# Side-chain replacements in a nanobody directed at a ricin B lectin domain

The target was the ricin B lectin domain-containing protein of *Actinoplanes ferrugineus*.

Target sequence: MATNNAYRITITPGTGGGSTTDLAGTYRITNANSGLPLTPLNAGTAWGTAAVQATGGSSAQVWTLAPAGNGQYKIVNQLSGLVLGIQNASTSAGAAALVWGDTGTTDHLWTATADGAGHYKIWNAGSGLLLGVANMSTAAGAQVLQWSDTGTADHLWTLTKV

Starting nanobody (VHH), numbered sequentially along its chain: EVQLVESGGGLVQPGGSLRLSCTASGMISIILQMGWYRQAPGNQRELAATINSVGRTIYADSVKGRFTISRDKNTVYLQMNSLKPEDTAVYYCHLATSSSGPGPDEYWGQGTQVTVSS

Predicted starting complex, target first:
């Protein structure tokens, strides 16, 4: 049974979900292209630790989508308490995703839109770009970054409640 | 210089089948993903099915169990069984290839009409 994702609801076109509730909750966030979860590199807890896709099953791969108003979320790492963001708050395609202390900048705010196939596109509010994986890599350790929507599976993420 | 040629669309009764094909030609970099998106009148283009370079497939919930995507080199196929009126749409071939940057280049076909009508 899909709980917290049992919302199916009235979703604004281009927004996430498929339920009557929002996406607030705690998840493993798994890349649809590789099958690998989003994680800070080497389970690092330092500010600026790169976000990658990688194997493992620790709390470093667990993220809380915390509502931040207007359908936006902070994506908070359970191990470190740091938020997912974009290096230097960049608006450029290719800029690296990382974890940082919450500075209130718009690169720490995200929206999610359902793709109709059981996944979400995760949009950065600062740039309007999608969370994705460099070069559509299927390798563990591959860099997570923001990119324009190219219709590719590395821009699709499964949110699995924990 | 990259071209995508779709074929296989047409008019079919509910419950029928169609097989779409799309061949990529030209100066093609490494193929990272091929697939099909569809667009009904008044709607946004939506994913129907994709297949990546290691054979992992994604299907829209609305087509799971009825559509099967496959790829042979530069050609992607979509076998569409048990067709329903809500499958009526223009189906666009989609190709993503390697690029010089950290993200892919993408290409779209011109679309092939699929109409499911009694």
């Amino acid at each position: 049974m899909a709980t917290n994702n049992a919302y199916r609801i009235t979703i604004t076109p281009g927004t996430g979900g498929g339920s009557t509730t929002d996406l607030a909750g705690t998840y493993r966030i798994t890349n649809a292209n590789s099958g690998l979860p989003l994680t800070p590199l080497n389970a690092g807890t330092a500010w600026g630790t790169a976000a990658v896709q990688a194997t493992g099953g620790s709390s470093a791969q667990v993220w809380t989508l915390a509502p931040a108003g207007n359908g936006q979320y902070k994506i908070v790492n359970q191990l470190s308490g740091l938020v997912l963001g974009i290096q230097n708050a960049s608006t450029s395609a290719g800029a690296a995703a990382l974890v940082w202390g919450d500075t209130g900048t718009t690169d720490h705010l995200w929206t999610a839109t359902a793709d109709g196939a059981g996944h979400y596109k995760i949009w950065n509010a600062g740039s309007g770009l999608l969370l994705g994986v460099a070069n559509m890599s299927t390798a563990a350790g591959a860099q997570v970054l923001q990119w324009s929507d190219t219709g590719t599976a590395d821009h699709l993420w499964t949110l699995t409640k924990v | 210089e990259v071209q995508l040629v779709e074929s296989g669309g047409g008019l079919v009764q509910p419950g029928g089948s169609l097989r779409l094909s799309c061949t990529a030609s030209g100066m093609i970099s490494i193929i990272l993903q091929m697939g099909w998106y569809r667009q009904a009148p008044g709607n946004q283009r939506e994913l129907a099915a994709t297949i990546n370079s290691v054979g992992r497939t994604i299907y829209a919930d609305s087509v799971k169990g009825r559509f099967t995507i496959s790829r042979d080199k530069n050609t992607v196929y979509l076998q569409m069984n048990s067709l329903k009126p809500e499958d009526t749409a223009v189906y666009y071939c989609h190709l993503a290839t390697s690029s010089s940057g950290p993200g892919p280049d993408e290409y779209w076909g011109q679309g092939t009409q699929v109409t499911v009508s009694s």

All structures and effects on binding were computed rather than measured, with each outcome reflecting how a structure prediction model judged the interface.

## The CDR3 loop and neighbouring CDR1

The first design carried the replacement G101S in CDR3 of the binder, where Gly101 had only grazed target Asn135. It ranked better than the starting sequence and became the template, the best design so far and the basis for further replacements. Ser101 lay against target Trp147, which suggested that even a small side chain could make useful contact with the indole ring.

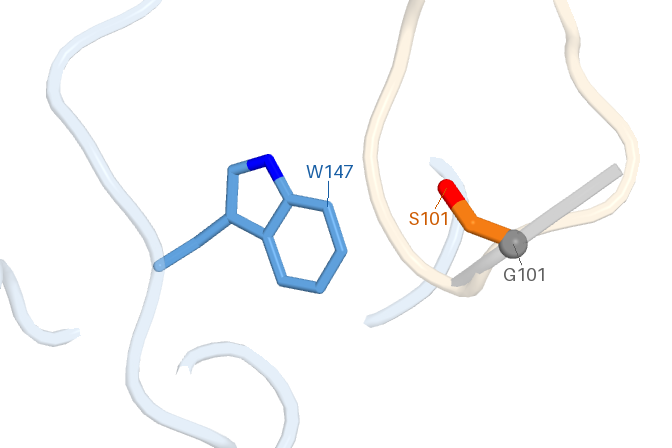
G101S beside target Trp147, with the old residue in gray, the new side chain in orange and the target in blue. These views use one predicted model apiece and draw its polar contacts as dashes; the text follows the consensus of the predictions, so the two can differ.

The next design combined H94G/S101I/P102I, all in CDR3. In the template, His94 hydrogen-bonded to the backbone of target Thr150 and rested on Gly151, while Ser101 and Pro102 both touched target Trp147. Pro102 also shared a backbone hydrogen bond with target Asn135. The combination was predicted to weaken binding greatly and was discarded. No reliable binding arrangement emerged. Removing the histidine side chain may have cost an anchor, but its effect could not be separated from those of the isoleucines.

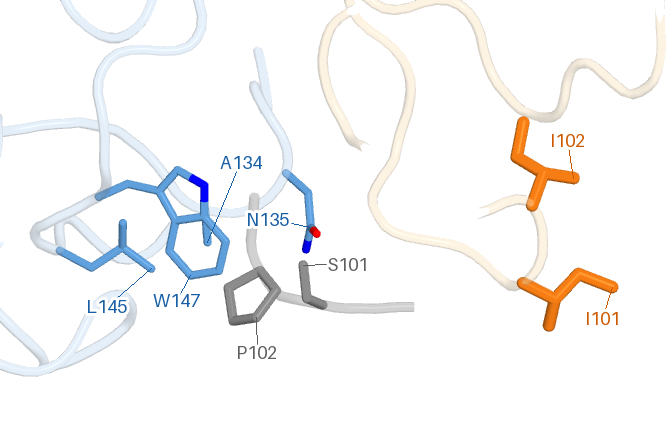
S101I and P102I, laid onto the template's pose, with target Ala134, Asn135, Leu145 and Trp147.

In CDR1, L32Y replaced a leucine that lay against target Met136. This design ranked far worse, and the template kept its leucine. The variant could not be placed on the target with confidence, so its contacts offered no explanation. The result showed only that the larger, aromatic residue was unfavorable in this particular sequence.

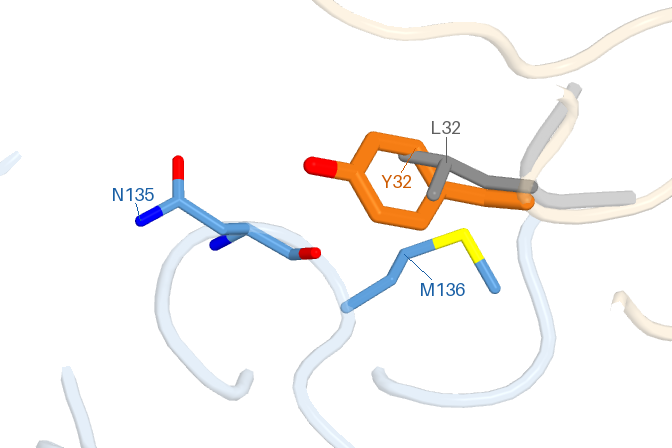
L32Y, superimposed on the template's pose, near target Asn135 and Met136.

The replacement E106H altered the far end of CDR3, where Glu106 leaned on target Thr150. It was predicted to impair binding severely and was not retained. The modelled complex was too uncertain to interpret, although a rigid, polar imidazole ring may have fitted poorly against the threonine.

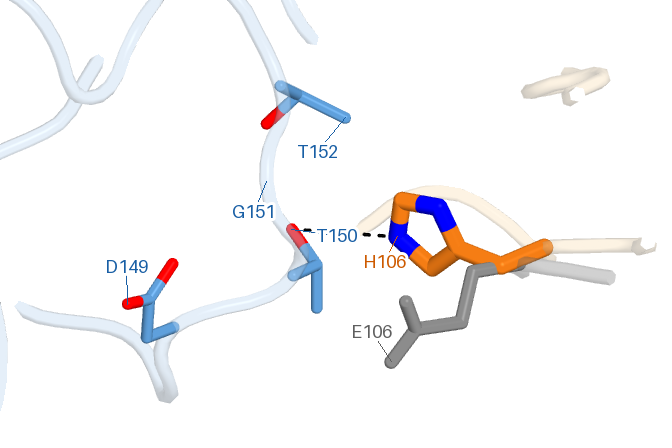
E106H with target Asp149, Thr150, Gly151 and Thr152.

Nearer the middle of CDR3, G103R placed arginine where glycine had made only glancing contact with target Asn135 and Trp147. The design ranked far worse than the template and was set aside. It gave no dependable pose. One possibility was that a long, charged side chain was difficult to accommodate beside the largely nonpolar tryptophan.

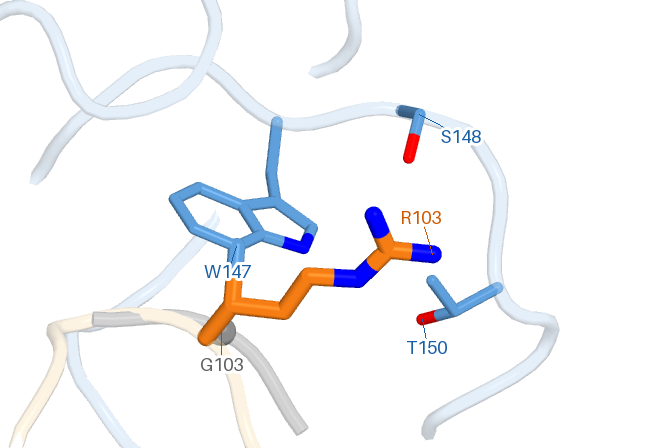
G103R with target Trp147, Ser148 and Thr150.

The adjacent replacement, P102V, removed the proline that touched target Trp147 and bonded through its backbone to target Asn135. Binding was predicted to weaken sharply, so proline stayed. The new contacts could not be assigned. Valine is similar to proline in size and is also nonpolar, but it lacks the ring that restricts the backbone, so the loss may have reflected a change in loop shape.

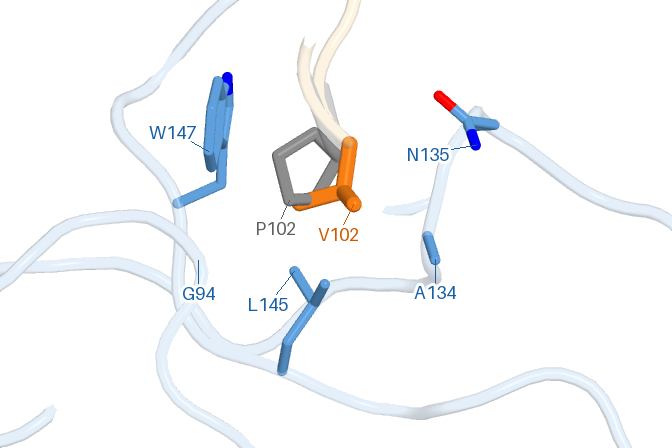
P102V among target Gly94, Ala134, Asn135, Leu145 and Trp147.

## The CDR2 side of the interface

In CDR2, I58L exchanged one isomer for another at a residue that sat against target His119 and Ala153. The design ranked far worse and was dropped. Leu58 still reached target His119, but it touched Ala32 in place of Ala153. Isoleucine branches at the beta carbon and leucine one carbon farther out, so this patch appeared to depend on side-chain shape as well as hydrophobicity.

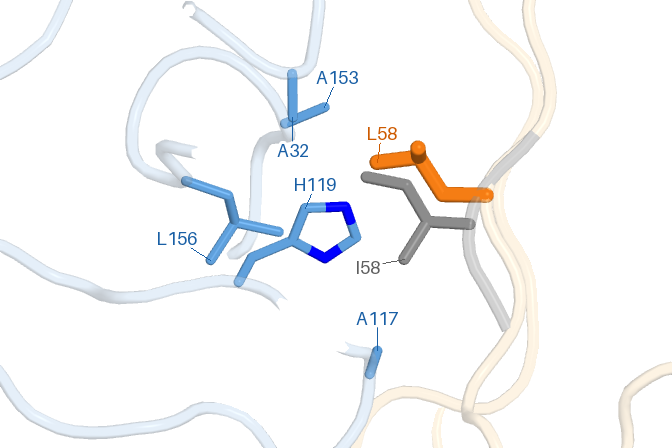
I58L with target Ala32, Ala117, His119, Ala153 and Leu156.

At the same position, I58N substituted a polar amide for the hydrocarbon that met target His119 and Ala153. This was predicted to impair binding greatly, and Ile58 remained in the template. No trustworthy arrangement of the chains was obtained. Asparagine offered neither the shape nor the nonpolar surface of isoleucine, and burying an amide without hydrogen-bond partners is generally costly.

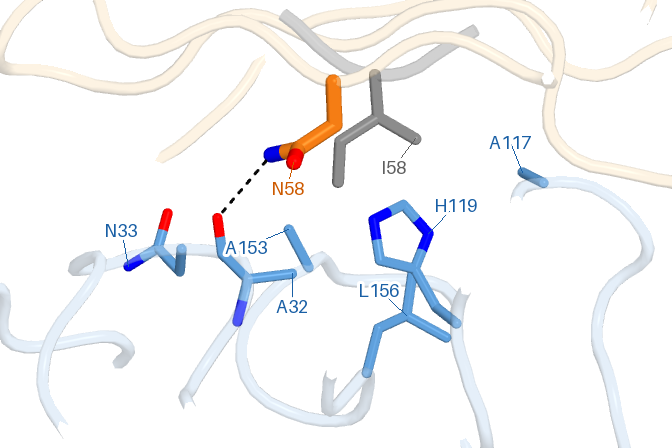
I58N with target Ala32, Asn33, Ala117, His119, Ala153 and Leu156.

The replacement R56H changed a CDR2 arginine that lay along target Asn33 and hydrogen-bonded to the target backbone at Asn33 and Ser34. It ranked far worse and was not carried forward. Its position on the target was left uncertain. Histidine is shorter and usually neutral, and it may have been unable to reach the backbone groups available to arginine.

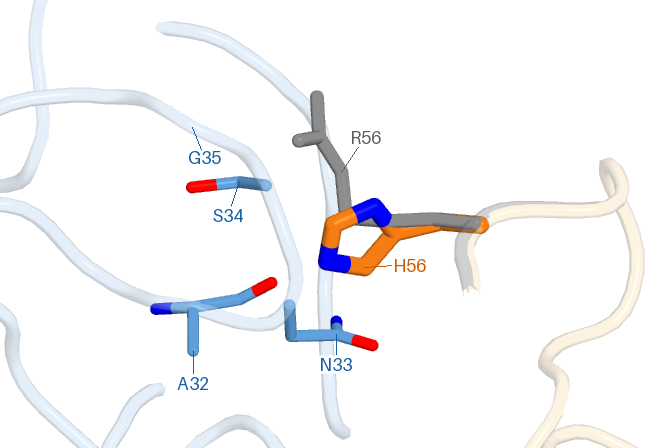
R56H, laid onto the template's pose, beside target Ala32, Asn33, Ser34 and Gly35.

## CDR3 against target Trp147 and Thr150

With P102W, a large aromatic residue took the place of the CDR3 proline that contacted target Trp147 and the backbone of Asn135. The replacement was predicted to weaken binding greatly, and the template was unchanged. Trp102 nevertheless kept the backbone hydrogen bond and spread across target Gly94, Ala134, Leu145 and Trp147, so the contacts did not explain the loss. Together with P102V, the result suggested that proline's constraint on the loop mattered more than added contact area.

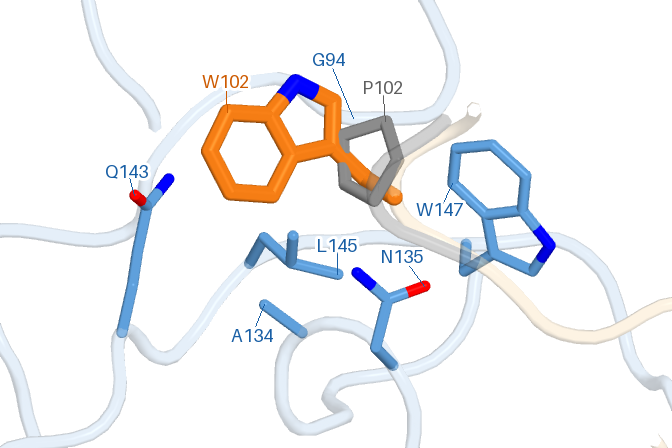
P102W among target Gly94, Ala134, Asn135, Gln143, Leu145 and Trp147.

The design H94Y/S101P/E106S changed both ends of CDR3 and its middle. His94 had bonded to the backbone of target Thr150 and touched Gly151, Ser101 had met target Trp147, and Glu106 had rested on target Thr150. The design ranked far worse and was abandoned. It yielded no credible complex, and no single replacement could be blamed. Like the earlier combination it lacked His94, which was consistent with a role for that residue but did not establish one.

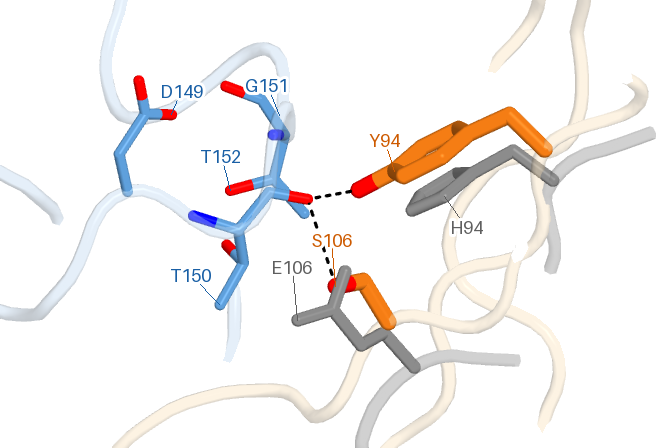
H94Y and E106S with target Asp149, Thr150, Gly151 and Thr152.

The replacement E106V put a short, branched side chain where the CDR3 glutamate had lain against target Thr150. It was predicted to improve binding, and this design became the template. Val106 contacted the same threonine. Glutamate had formed no salt bridge or hydrogen bond with the target, so valine probably preserved the useful packing while removing an unpaired charge. The contrast with histidine pointed to a preference for a compact, nonpolar residue.

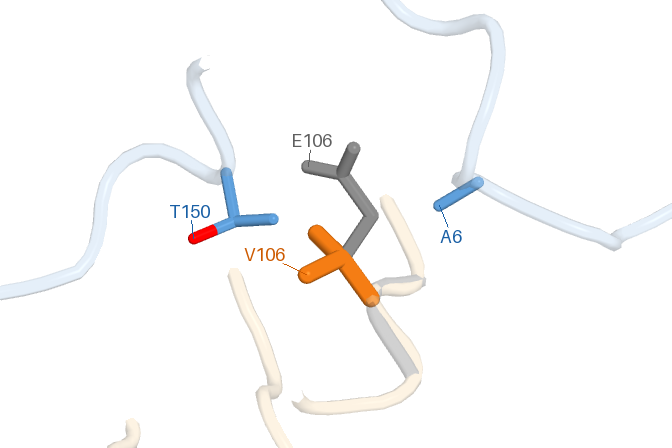
E106V near target Ala6 and Thr150, with the previous binder laid onto the new pose.

## The surface around target Met136 and Trp147

The design L32Y/Y59H/G103I made a replacement in each CDR. Leu32 had rested on target Met136, whereas Tyr59 and Gly103 had only brushed target Ala117 and Trp147, respectively. The combination ranked better, and all three replacements passed into the template. Tyr32 covered target Asn135 as well as Met136, Ile103 reached target Ala93 and Trp147, and His59 remained at the margin near target Ala117.

Neighbouring CDR3 contacts also shifted. Ser101 and Pro102 left target Trp147, Pro104 moved against it, and Pro102 gained contact with target Ala134. The improvement could not be assigned to any one replacement from this design. Because L32Y alone had ranked far worse, however, its effect seemed to depend on the surrounding sequence, possibly through this rearrangement of CDR3.

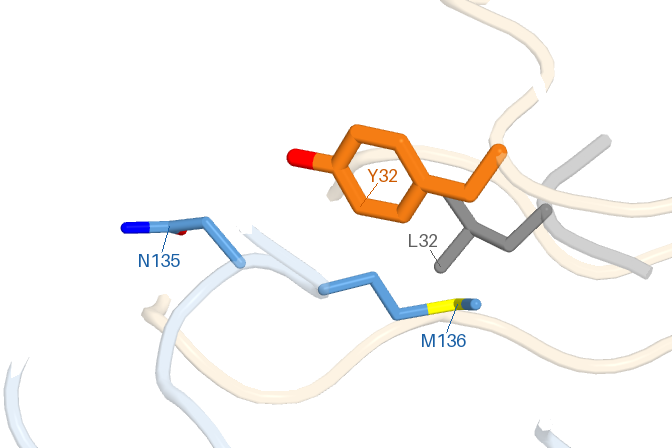
L32Y within the combined design, beside target Asn135 and Met136.

The replacement I103V shortened, by one carbon, the CDR3 side chain that spanned target Ala93 and Trp147. It was predicted to impair binding severely, and isoleucine was kept. Val103 touched target Trp147 but fell short of Ala93. Elsewhere, binder Ile58 lost target Ala153 and binder Pro104 lost target Thr150. The full reach of isoleucine may therefore have helped to seat the binder as a whole.

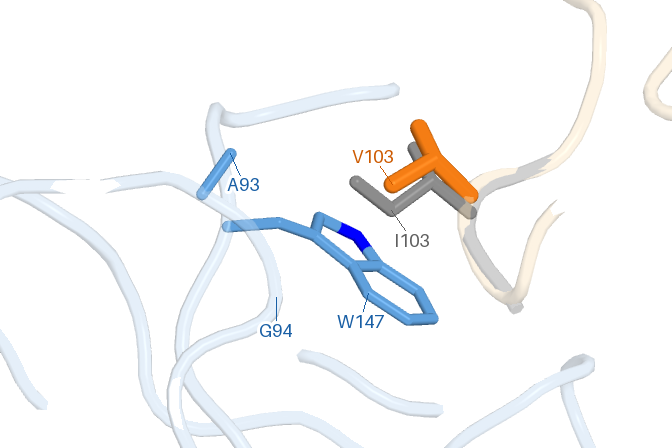
I103V with target Ala93, Gly94 and Trp147.

In I103P, a cyclic residue replaced the same isoleucine lying against target Ala93 and Trp147. The design ranked far worse and was not adopted. Pro103 retained only the tryptophan contact. Binder Pro102 moved onto target Trp147, giving up target Ala134 and Leu145 and its backbone hydrogen bond to Asn135. Binder Tyr37 gained contact with target Ile11, and binder Asp105 formed a salt bridge with target Arg8, but these did not compensate. Consecutive prolines at positions 102 to 104 probably forced the loop into a less suitable shape.

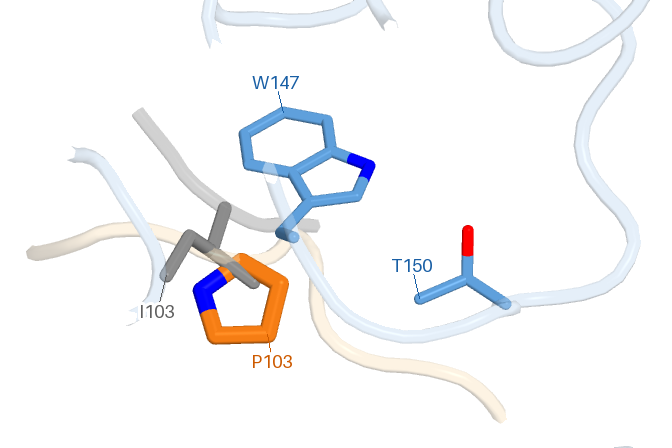
I103P near target Trp147 and Thr150, with the previous binder laid onto the new pose.

The reversion Y32L restored leucine in CDR1, where tyrosine had covered target Asn135 and Met136. It was predicted to weaken binding, though less than the replacements of Ile103, and Tyr32 was retained. Leu32 touched only target Met136, and binder Pro104 lost its contact with target Thr150. This comparison isolated a benefit of tyrosine in the current template, plausibly from its broader coverage of the target surface.

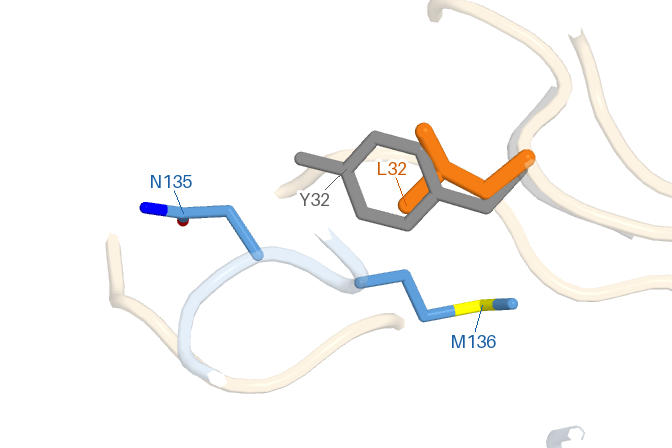
Y32L beside target Asn135 and Met136.

## The interface as a whole

The best design carried L32Y/Y59H/G101S/G103I/E106V. It ranked far better than the starting nanobody, although its interface was predicted with only moderate confidence.

Final sequence: EVQLVESGGGLVQPGGSLRLSCTASGMISIIYQMGWYRQAPGNQRELAATINSVGRTIHADSVKGRFTISRDKNTVYLQMNSLKPEDTAVYYCHLATSSSSPIPDVYWGQGTQVTVSS

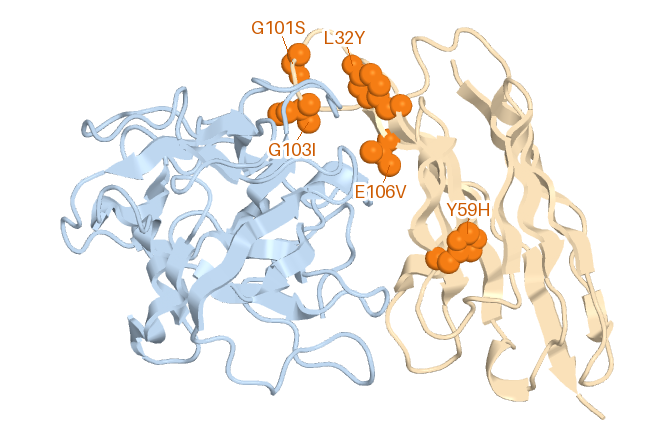
The final complex, with the target in pale blue, the binder in pale orange and the side chains that differ from the start as orange spheres.

The predictions favored a CDR3 that presented a closely fitted, nonpolar surface. Binder Pro102 lay on target Ala134 and Leu145 while bonding to the Asn135 backbone, Ile103 spanned target Ala93 and Trp147, and Pro104 met target Met136, Trp147 and Thr150. A compact valine was preferred at binder position 106, against target Thr150. Serine was favored over glycine at 101, although its tryptophan contact did not persist. Tyrosine at 32 was favored only in the later sequence, and the contribution of His59 was never isolated.

In CDR2, the predictions favored isoleucine at 58 against target His119 and Ala153, and arginine at 56 along target Asn33, although its hydrogen bonds were absent from the final model. Hydrogen bonds to the target backbone came from binder Gln33, Tyr37, Asn52, Asp61 and His94, none of which was replaced on its own. The predictions disfavored valine or tryptophan at binder position 102, arginine, valine or proline at 103, leucine or asparagine at 58, and histidine at 56 or 106. On this target, they appeared to reward side-chain reach and loop shape more consistently than added bulk or chemical similarity.